Engineer: What is the chemical problem at this site?

Analyst: The target is a phosphoesterase from Desulfonatronum, and the site is made of loops. An exposed phenylalanine and a leucine want greasy cover, yet an arginine, a lysine, histidines and a serine sit close by and want polar or charged partners. A binder has to serve both within one small surface.

Engineer: Here are the starting sequences.
Target: MNQLVGVISDTHGLLRSSAMNILKTCDLILHAGDICGQEIIDELQALQQTVFVRGNMDRFPSGGAIHSTASLEIAGVHFFMLHDVSQLDLDPKAAGIDVVIYGHSHSPDISYRDDVLFLNPGSIGPKRFSLPISMAVIRVENQVLHPELITLDD
Starting binder: SRLIREVERFMERFLREMENSELSYEERIGILLDLGEDLLKQLPDEEDRKKALKLLMKLDEILEIGEMEDWTNEEYISKLRDAYERFLREVRQ

Folding the sequences together gives this model.
């Protein structure tokens, strides 16, 4: 089972065409929060199947479909997503989670902890200081994870 | 050190701007970005820039939380000062 997962975060009301061009090649999209607008949700869902979590700046109506965390299985791999990783209140390894996706800091990162992949795609939103404009893709091939950070130049 | 001097100058200017209780969130973020970019330009050493950026992103987080929790101006100032004092302790070790 092979899947290409697009991973973005912290759009803050901006969708860059460079990011959309990459995302349209993906099988699904994960958005780690601070979406900041229903129009962002609508555009991403029109493009591809998209799973969202709520960030600190998201003020969607109560009872909506966007929760603070998301848990899903992609090609036999367990993904857990939340906006701010400092609020992770479980042991991912013990919970059978293979990947933790997060955002918030706008700082792209790929690291492993107890064989669990921790990935922050960075932000595709407005430029913040010297932080890159970035996203990630994760290729899942026969349950092997191939994460890649992508810096956008626009 | 140059890092401490430049961050101190930045923080004095930033906190003075934050004393205006009529600022919107967008105005607070704009001030942070403007003064923060000036700070980073004054730091030729890459490791100093990384440390300053870490502080700037913490200040950005504080402005986000304050907006979400509808903080008073006094609460903003208190939290911003706490972040600066933590930064100083970490750098001076």
């Amino acid at each position: 089972m092979n899947q290409l997962v697009g991973v973005i975060s912290d759009t803050h009301g901006l969708l860059r065409s460079s990011a959309m061009n990459i995302l349209k090649t993906c099988d699904l999209i994960l958005h780690a929060g601070d979406i900041c607008g229903q129009e962002i949700i609508d555009e991403l869902q029109a493009l591809q199947q998209t799973v969202f979590v709520r960030g600190n700046m998201d003020r969607f109506p109560s009872g909506g479909a966007i929760h603070s965390t998301a848990s899903l299985e992609i090609a036999g791999v367990h993904f857990f997503m939340l906006h701010d990783v400092s609020q992770l209140d479980l042991d991912p390894k013990a919970a059978g989670i293979d990947v933790v996706i997060y955002g918030h800091s706008h700082s792209p990162d790929i690291s492993y902890r107890d064989d669990v992949l921790f990935l922050n795609p960075g932000s595709i939103g407005p430029k913040r200081f010297s932080l890159p404009i970035s996203m990630a893709v994760i290729r899942v091939e026969n349950q092997v994870l191939h994460p890649e950070l992508i810096t956008l130049d626009d | 050190s140059r890092l401490i001097r430049e961050v101190e100058r930045f923080m004095e200017r930033f906190l003075r701007e934050m004393e205006n209780s009529e600022l919107s969130y967008e105005e607070r973020i704009g001030i942070l970005l403007d003064l923060g970019e000036d700070l980073l330009k004054q730091l030729p050493d890459e490791e100093d820039r990384k440390k300053a950026l870490k502080l700037l992103m913490k200040l950005d987080e504080i402005l986000e939380i304050g907006e979400m929790e509808d903080w008073t101006n006094e609460e903003y100032i208190s939290k911003l000062r706490d972040a600066y004092e933590r930064f100083l302790r970490e750098v001076r070790q």

Analyst: The binder is a 93-residue helical minibinder. Its second and third helices cover the target's Phe129, flanked by Arg128 and Leu131, with the target's Met57 nearby. All poses and effects discussed here come from a structure prediction model, not from measurement, and real binding may differ.

Engineer: The first variant has two edits: lysine in place of Leu32 and isoleucine in place of Leu53. What do the leucines do?

Analyst: Leu32, on the second helix, lies against the target's Phe129; Leu53, on the third, covers Phe129 and Leu131. The pair is expected to reduce affinity severely, so the start remains the running best. The model finds no placement it trusts. Lysine probably suits this greasy spot poorly, but the two edits aren't separated.

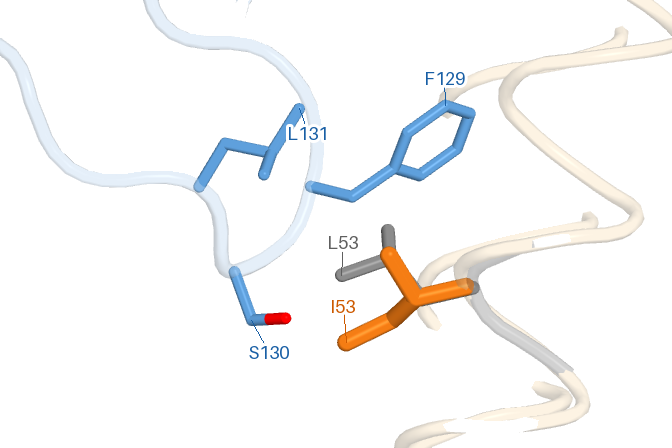
With the old side chain gray, the new one orange and the target blue, isoleucine in place of Leu53 is laid onto the earlier design's pose near Phe129, Ser130 and Leu131. These views use one predicted model apiece and draw its polar contacts as dashes; the text follows the consensus of the predictions, so the two can differ.

Engineer: Next, tyrosine in place of Glu37 and lysine in place of Glu61.

Analyst: Glu37, on the second helix, only grazes the target's Phe129. Glu61, on the third, rests on the target's His104, with the like-charged Asp84 close by. Predicted affinity decreases sharply, and the edits are dropped. No dependable pose remains. Lysine removes the like charge, so the earlier contacts don't explain the loss.

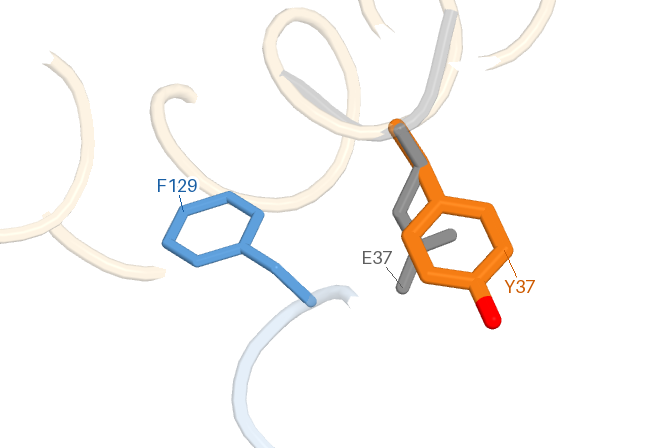
Tyrosine in place of Glu37, laid onto the earlier design's pose, beside the target's Phe129.

Engineer: What about glutamate in place of Leu33 together with phenylalanine in place of Leu56?

Analyst: Leu33, on the second helix, touches the target's Arg128 and Phe129, and Leu56, on the third, covers Phe129. This variant is far inferior by the score, and the running best stands. The binding pose becomes too uncertain to read. Phenylalanine's larger ring may fit badly where leucine sat, though the pairing leaves that open.

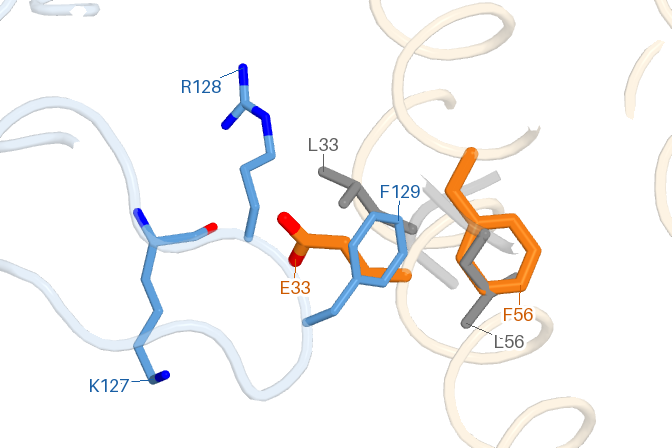
Glutamate in place of Leu33 and phenylalanine in place of Leu56, near the target's Lys127, Arg128 and Phe129.

Engineer: Now a single edit, isoleucine in place of Met68.

Analyst: Met68, late in the third helix, sits against the target's Asn56. The edit is predicted to be harmless, with no real change in rank, so it isn't carried forward. Ile68 leans on the target's Met57 and Arg59 instead. Meanwhile Tyr25 of the binder loses Met57, and the backbone of its Glu67 loses a hydrogen bond to Arg59. Gains and losses may roughly cancel.

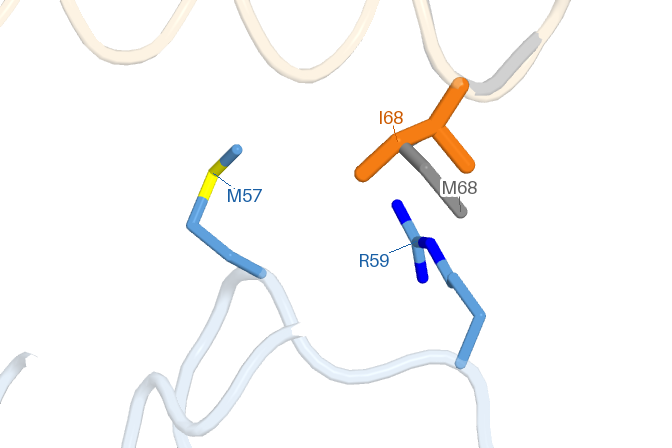
Isoleucine in place of Met68, with the old binder laid onto the new pose, near the target's Met57 and Arg59.

Engineer: And threonine at two positions, in place of Met57 and Met68?

Analyst: The binder's Met57, in the middle of the third helix, covers the target's His106, Phe129 and Leu131, while Met68 touches Asn56. The double edit is predicted to diminish binding strongly, and the running best is unchanged. The model can't place the interface with confidence. Threonine is smaller and more polar than methionine, so it probably offers less greasy cover, but the pair doesn't show which position matters more.

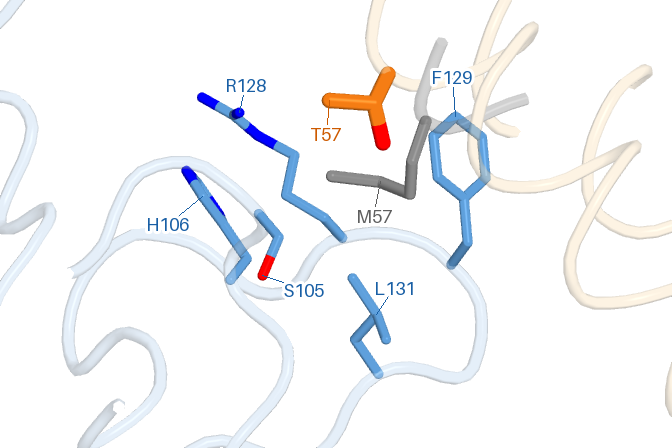
Threonine in place of the binder's Met57, near the target's Ser105, His106, Arg128, Phe129 and Leu131.

Engineer: Then methionine in place of Leu56, alone.

Analyst: Leu56 lies on the target's Phe129. The edit is predicted to be harmful, clearly though not drastically, and leucine stays. The contact can no longer be read with any confidence. Both side chains are greasy, so the difference may lie in shape; the contacts don't settle it.

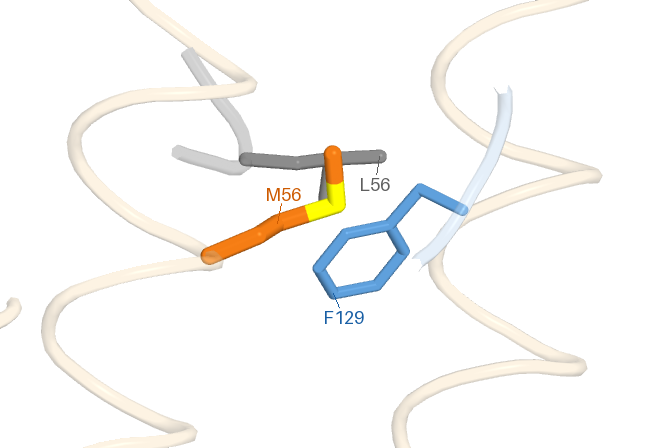
Methionine in place of Leu56, beside the target's Phe129.

Engineer: Lysine in place of Leu40, also alone?

Analyst: Leu40, toward the end of the second helix, packs against the target's Phe129. By the score the variant is inferior by a plain margin, so Leu40 is kept. No reliable pose emerges. One likely reason is charge: lysine adds a positive group to a stretch where the target already has Lys127 and Arg128.

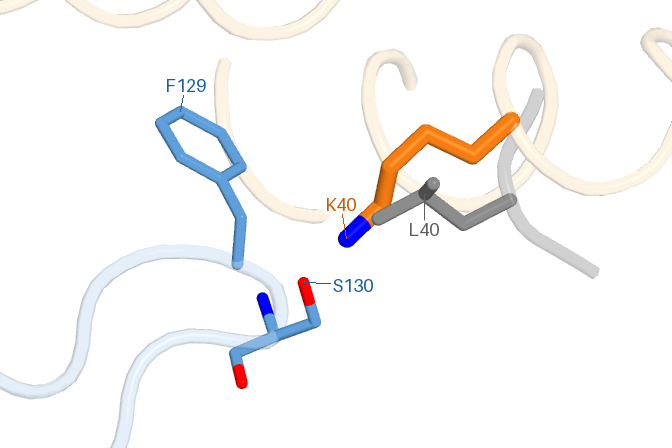
Lysine in place of Leu40, near the target's Phe129 and Ser130.

Engineer: What if threonine takes the place of Leu40 and lysine that of Glu64?

Analyst: Leu40 covers the target's Phe129. Glu64, on the third helix, rests on the target's Met57 but lies near the like-charged Asp34 of the target. The pair is expected to reduce affinity by a wide margin, and neither edit is kept. The predicted placement is again unreliable. Lysine should ease the clash of charge with Asp34, so the contacts offer no clear reason for the loss.

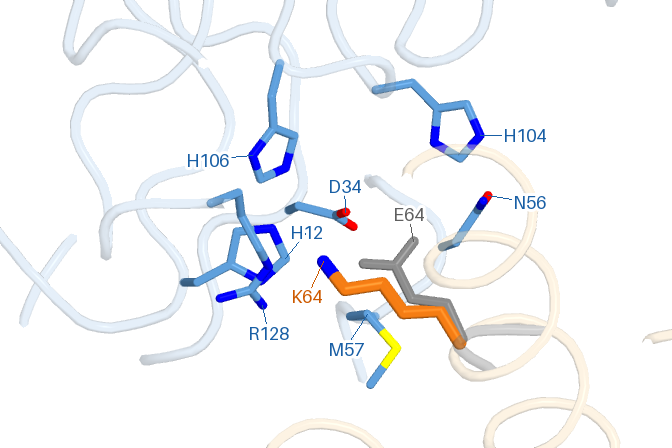
Lysine in place of Glu64, laid onto the earlier design's pose, near the target's His12, Asp34, Asn56, Met57, His104, His106 and Arg128.

Engineer: Asparagine in place of Glu37, by itself?

Analyst: Glu37 makes only slight contact with the target's Phe129. Predicted affinity increases, and this variant becomes the running best. Asn37 touches Phe129 as lightly as before, and Met68 of the binder even loses its contact with Asn56. The contacts don't account for the gain.

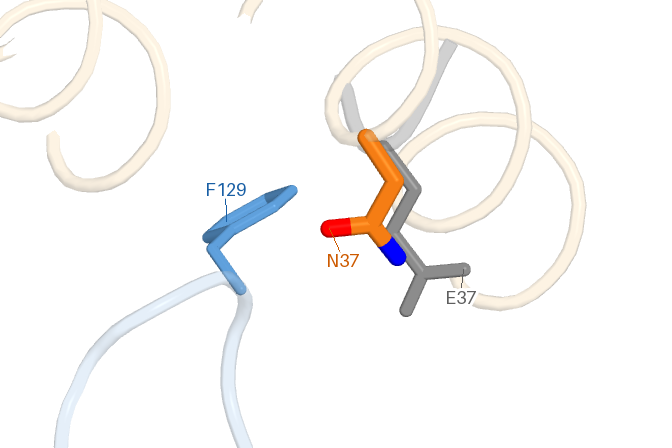
Asparagine in place of Glu37, beside the target's Phe129.

Engineer: With Asn37 in place, consider valine in place of Leu33 and phenylalanine in place of Leu56.

Analyst: Leu33 still touches the target's Arg128 and Phe129, and Leu56 still covers Phe129. The combination is predicted to be very harmful, and the running best keeps both leucines. The interface can't be placed reliably. Phenylalanine at position 56 now appears in two failing pairs, which makes it a suspect, but it hasn't been tested alone.

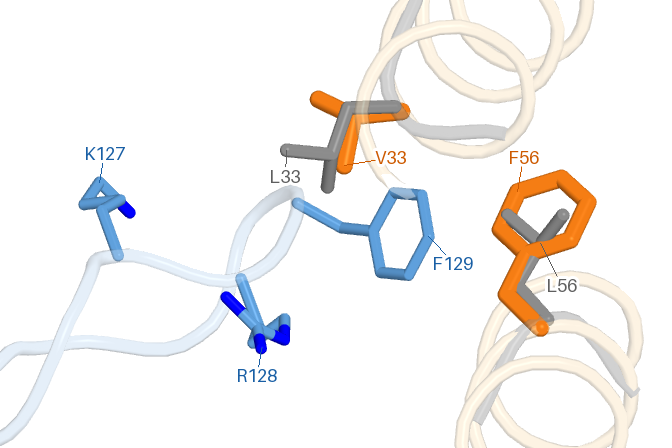
Valine in place of Leu33 and phenylalanine in place of Leu56, laid onto the earlier design's pose, near the target's Lys127, Arg128 and Phe129.

Engineer: Next come two polar edits on the second helix: glutamine in place of Leu33 and glutamate in place of Leu40.

Analyst: Leu33 packs against the target's Arg128 and Phe129; Leu40 now has only light contact with Phe129 and Ser130. The pair is predicted to boost binding greatly and becomes the running best. Gln33 keeps both packing contacts, and its side chain adds a hydrogen bond to the backbone of Phe129. Glu40 hydrogen-bonds to Ser130, both backbone and side chain. On the third helix, Glu61 gains a hydrogen bond to the target's Asn56, Glu64 gains one to His12 and is no longer close to Asp34, and Ile65 reaches Met57. Polar side chains probably satisfy polar groups that leucine can't, though the credit belongs to the pair.

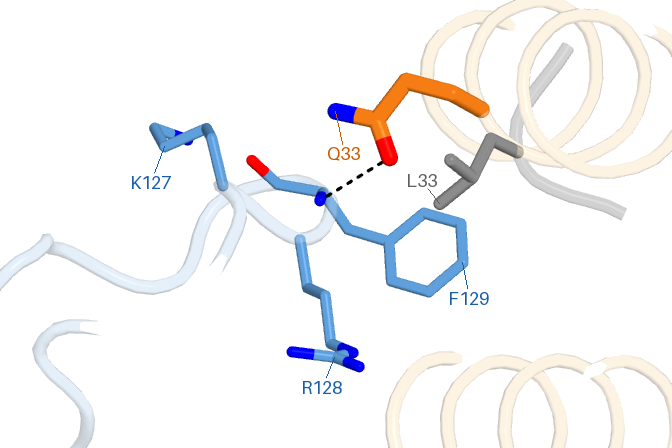
Glutamine in place of Leu33, near the target's Lys127, Arg128 and Phe129.

Engineer: Starting from that, methionine in place of Glu40 and threonine in place of Asp60?

Analyst: Glu40 holds Ser130 of the target by hydrogen bonds, and Asp60, on the third helix, forms a salt bridge with Arg128. This variant is much inferior by the score, so both acids stay. Met40 only brushes Ser130, and Thr60 touches Arg128 without the salt bridge. Glu69 of the binder also loses a salt bridge to Arg59. Lost polar and charged contacts are a likely reason, but their shares can't be divided.

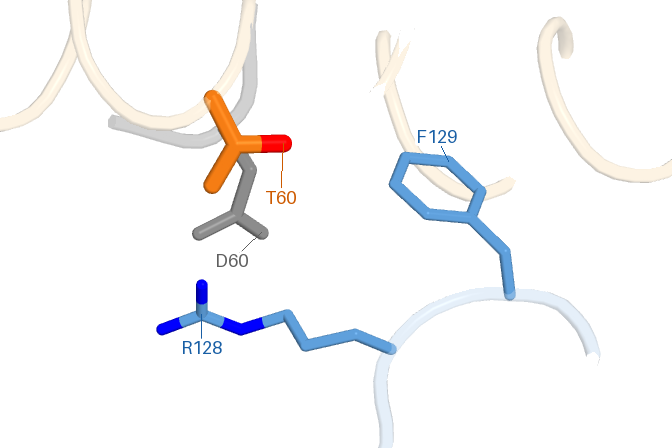
Threonine in place of Asp60, near the target's Arg128 and Phe129.

Engineer: Arginine in place of the binder's own Asp34, with isoleucine in place of Leu88?

Analyst: Neither residue, one on the second helix and one on the fourth, has a steady contact with the target. The pair is predicted to be harmless, leaving the rank about level, and the running best doesn't change. Arg34 and Ile88 find no steady contact either. The salt bridge from Glu69 to the target's Arg59 disappears here too, which suggests that it adds little.

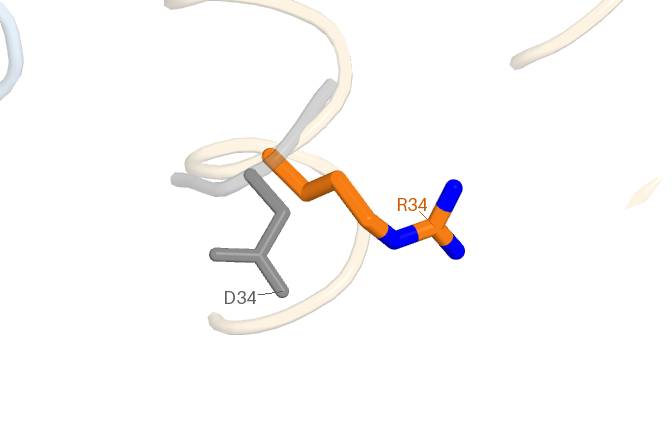
Arginine in place of the binder's Asp34, with no target residue close enough to be drawn.

Engineer: Histidine in place of Glu61 and valine in place of Glu64?

Analyst: Glu61 hydrogen-bonds to the target's Asn56. Glu64 does more: it hydrogen-bonds to His12, packs on His12 and Met57, and pairs with the charge of Arg128. Binding is predicted to diminish heavily, and both glutamates remain. His61 only skims His104, while Val64 keeps just Met57. Valine can't carry the charge or the hydrogen bond, a probable part of the loss, though the edits come together.

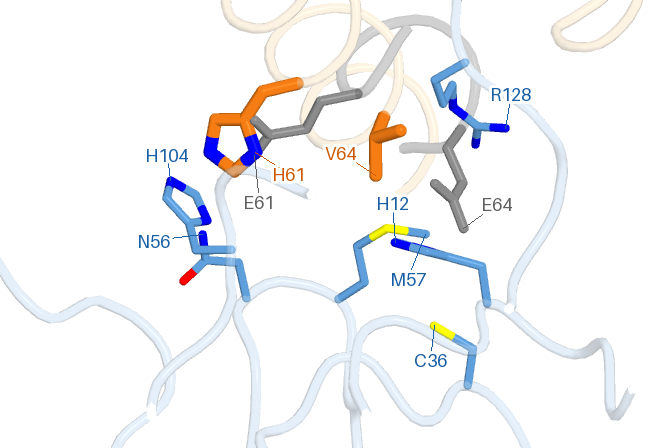
Histidine in place of Glu61 and valine in place of Glu64, near the target's His12, Cys36, Asn56, Met57, His104 and Arg128.

Engineer: Isoleucine in place of Leu56 and tryptophan in place of Asp60?

Analyst: Leu56 covers the target's Phe129, and Asp60 holds Arg128 through packing and a salt bridge. The change is expected to reduce affinity a great deal, so the running best stands. Ile56 keeps Phe129, and Trp60 packs on Arg128 and Phe129, but Gln33 loses its hydrogen bond to the Phe129 backbone. Tryptophan's bulk may disturb that neighbor; the pair leaves this unproven.

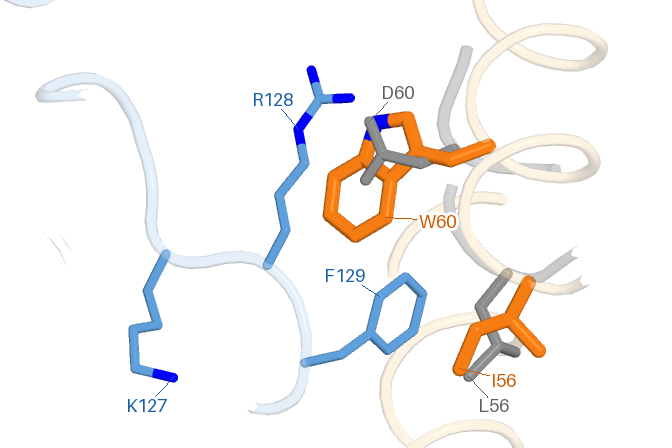
Isoleucine in place of Leu56 and tryptophan in place of Asp60, near the target's Lys127, Arg128 and Phe129.

Engineer: Methionine in place of Glu40 again, now with asparagine in place of Glu61?

Analyst: Glu40 bonds to the target's Ser130 and Glu61 to Asn56. Predicted affinity falls steeply, and neither edit is adopted. Met40 barely reaches Ser130, and Asn61 trades Asn56 for a hydrogen bond to His104. Glu64 loses its salt bridge to Arg128, and Met68 its contact with Met57 of the target. Methionine can't replace glutamate's hydrogen bonds, which probably contributes.

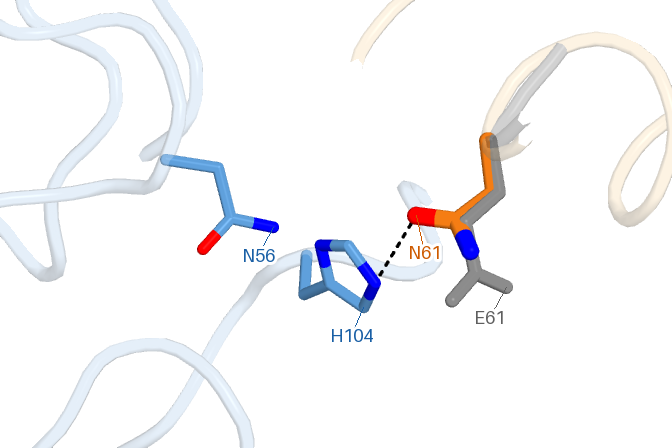
Asparagine in place of Glu61, with the old binder laid onto the new pose, near the target's Asn56 and His104.

Engineer: Leucine in place of Phe14 and alanine in place of Asp60?

Analyst: Phe14, on the first helix, has no steady contact with the target, while Asp60 has its salt bridge to Arg128. The pair is predicted to be helpful, and it becomes the running best. Leu14 still touches nothing steadily, and Ala60 barely meets Arg128 and Phe129. Ile29 of the binder now packs on Arg128. The salt bridge at position 60 seems dispensable, perhaps because Glu64 also pairs with Arg128, but the source of the gain is unclear.

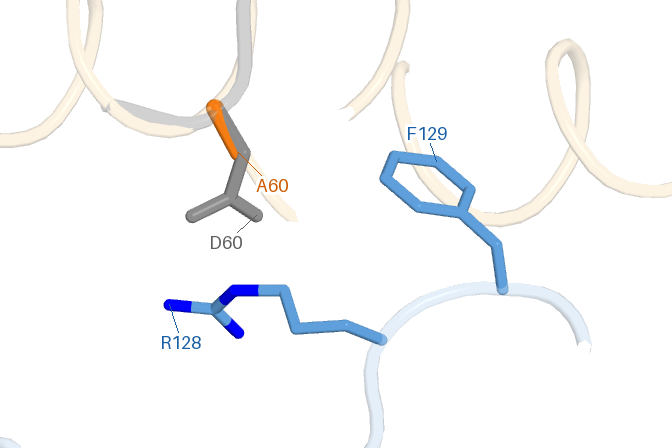
Alanine in place of Asp60, near the target's Arg128 and Phe129.

Engineer: And glutamine in place of Glu40 with lysine in place of Glu64?

Analyst: Glu40 hydrogen-bonds to the target's Ser130, and Glu64 serves His12, Met57 and Arg128. The variant is predicted to be strongly harmful, and the running best holds. Its pose can't be trusted. Lysine would face Arg128 with the same charge, a plausible reason, though glutamine's share is unknown.

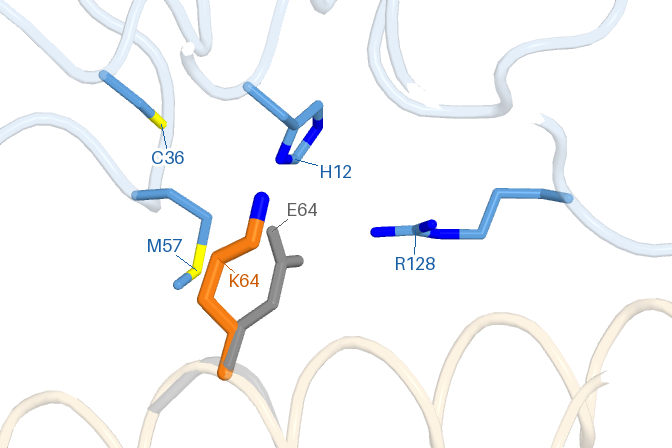
Lysine in place of Glu64, laid onto the earlier design's pose, near the target's His12, Cys36, Met57 and Arg128.

Engineer: Which design stands at the end?

Analyst: It is the one with Leu14, Gln33, Asn37, Glu40 and Ala60, predicted to be far better than the start, with a confidently modelled interface.
Final binder: SRLIREVERFMERLLREMENSELSYEERIGILQDLGNDLEKQLPDEEDRKKALKLLMKLAEILEIGEMEDWTNEEYISKLRDAYERFLREVRQ

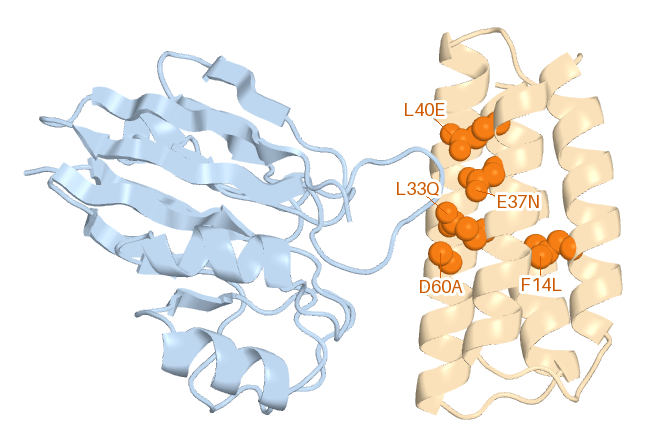
The whole final complex, with the target pale blue, the binder pale orange and the side chains that differ from the start as orange spheres.

Engineer: So what does this target want from a binder?

Analyst: The predictions favor a greasy core around the target's Phe129, with polar groups at its edges. Leu32, Leu53, Leu56 and the binder's Met57 form that core. At position 56, methionine alone is worse, and phenylalanine and isoleucine appear only in losing pairs.

Around the core, Gln33 both packs and hydrogen-bonds, and Glu40 answers Ser130. Lysine at position 40 is harmful even alone; threonine, methionine and glutamine there occur only in losing pairs. Glu64 suits His12 and Arg128, and Glu61 suits Asn56. Every replacement tried at either position sits in a losing pair, so keeping both acids is the safer choice, not a proven need. Ile65 and Met68 cover the target's Met57, and isoleucine is tolerated at position 68.

Position 60 doesn't need its acid: alanine belongs to a winning pair, while threonine and tryptophan belong to losing ones. Asparagine at position 37 helps by itself, for reasons the contacts don't show. Above all, the predictions warn against positive charge near Arg128 and against giving up the hydrogen bonds at the rim.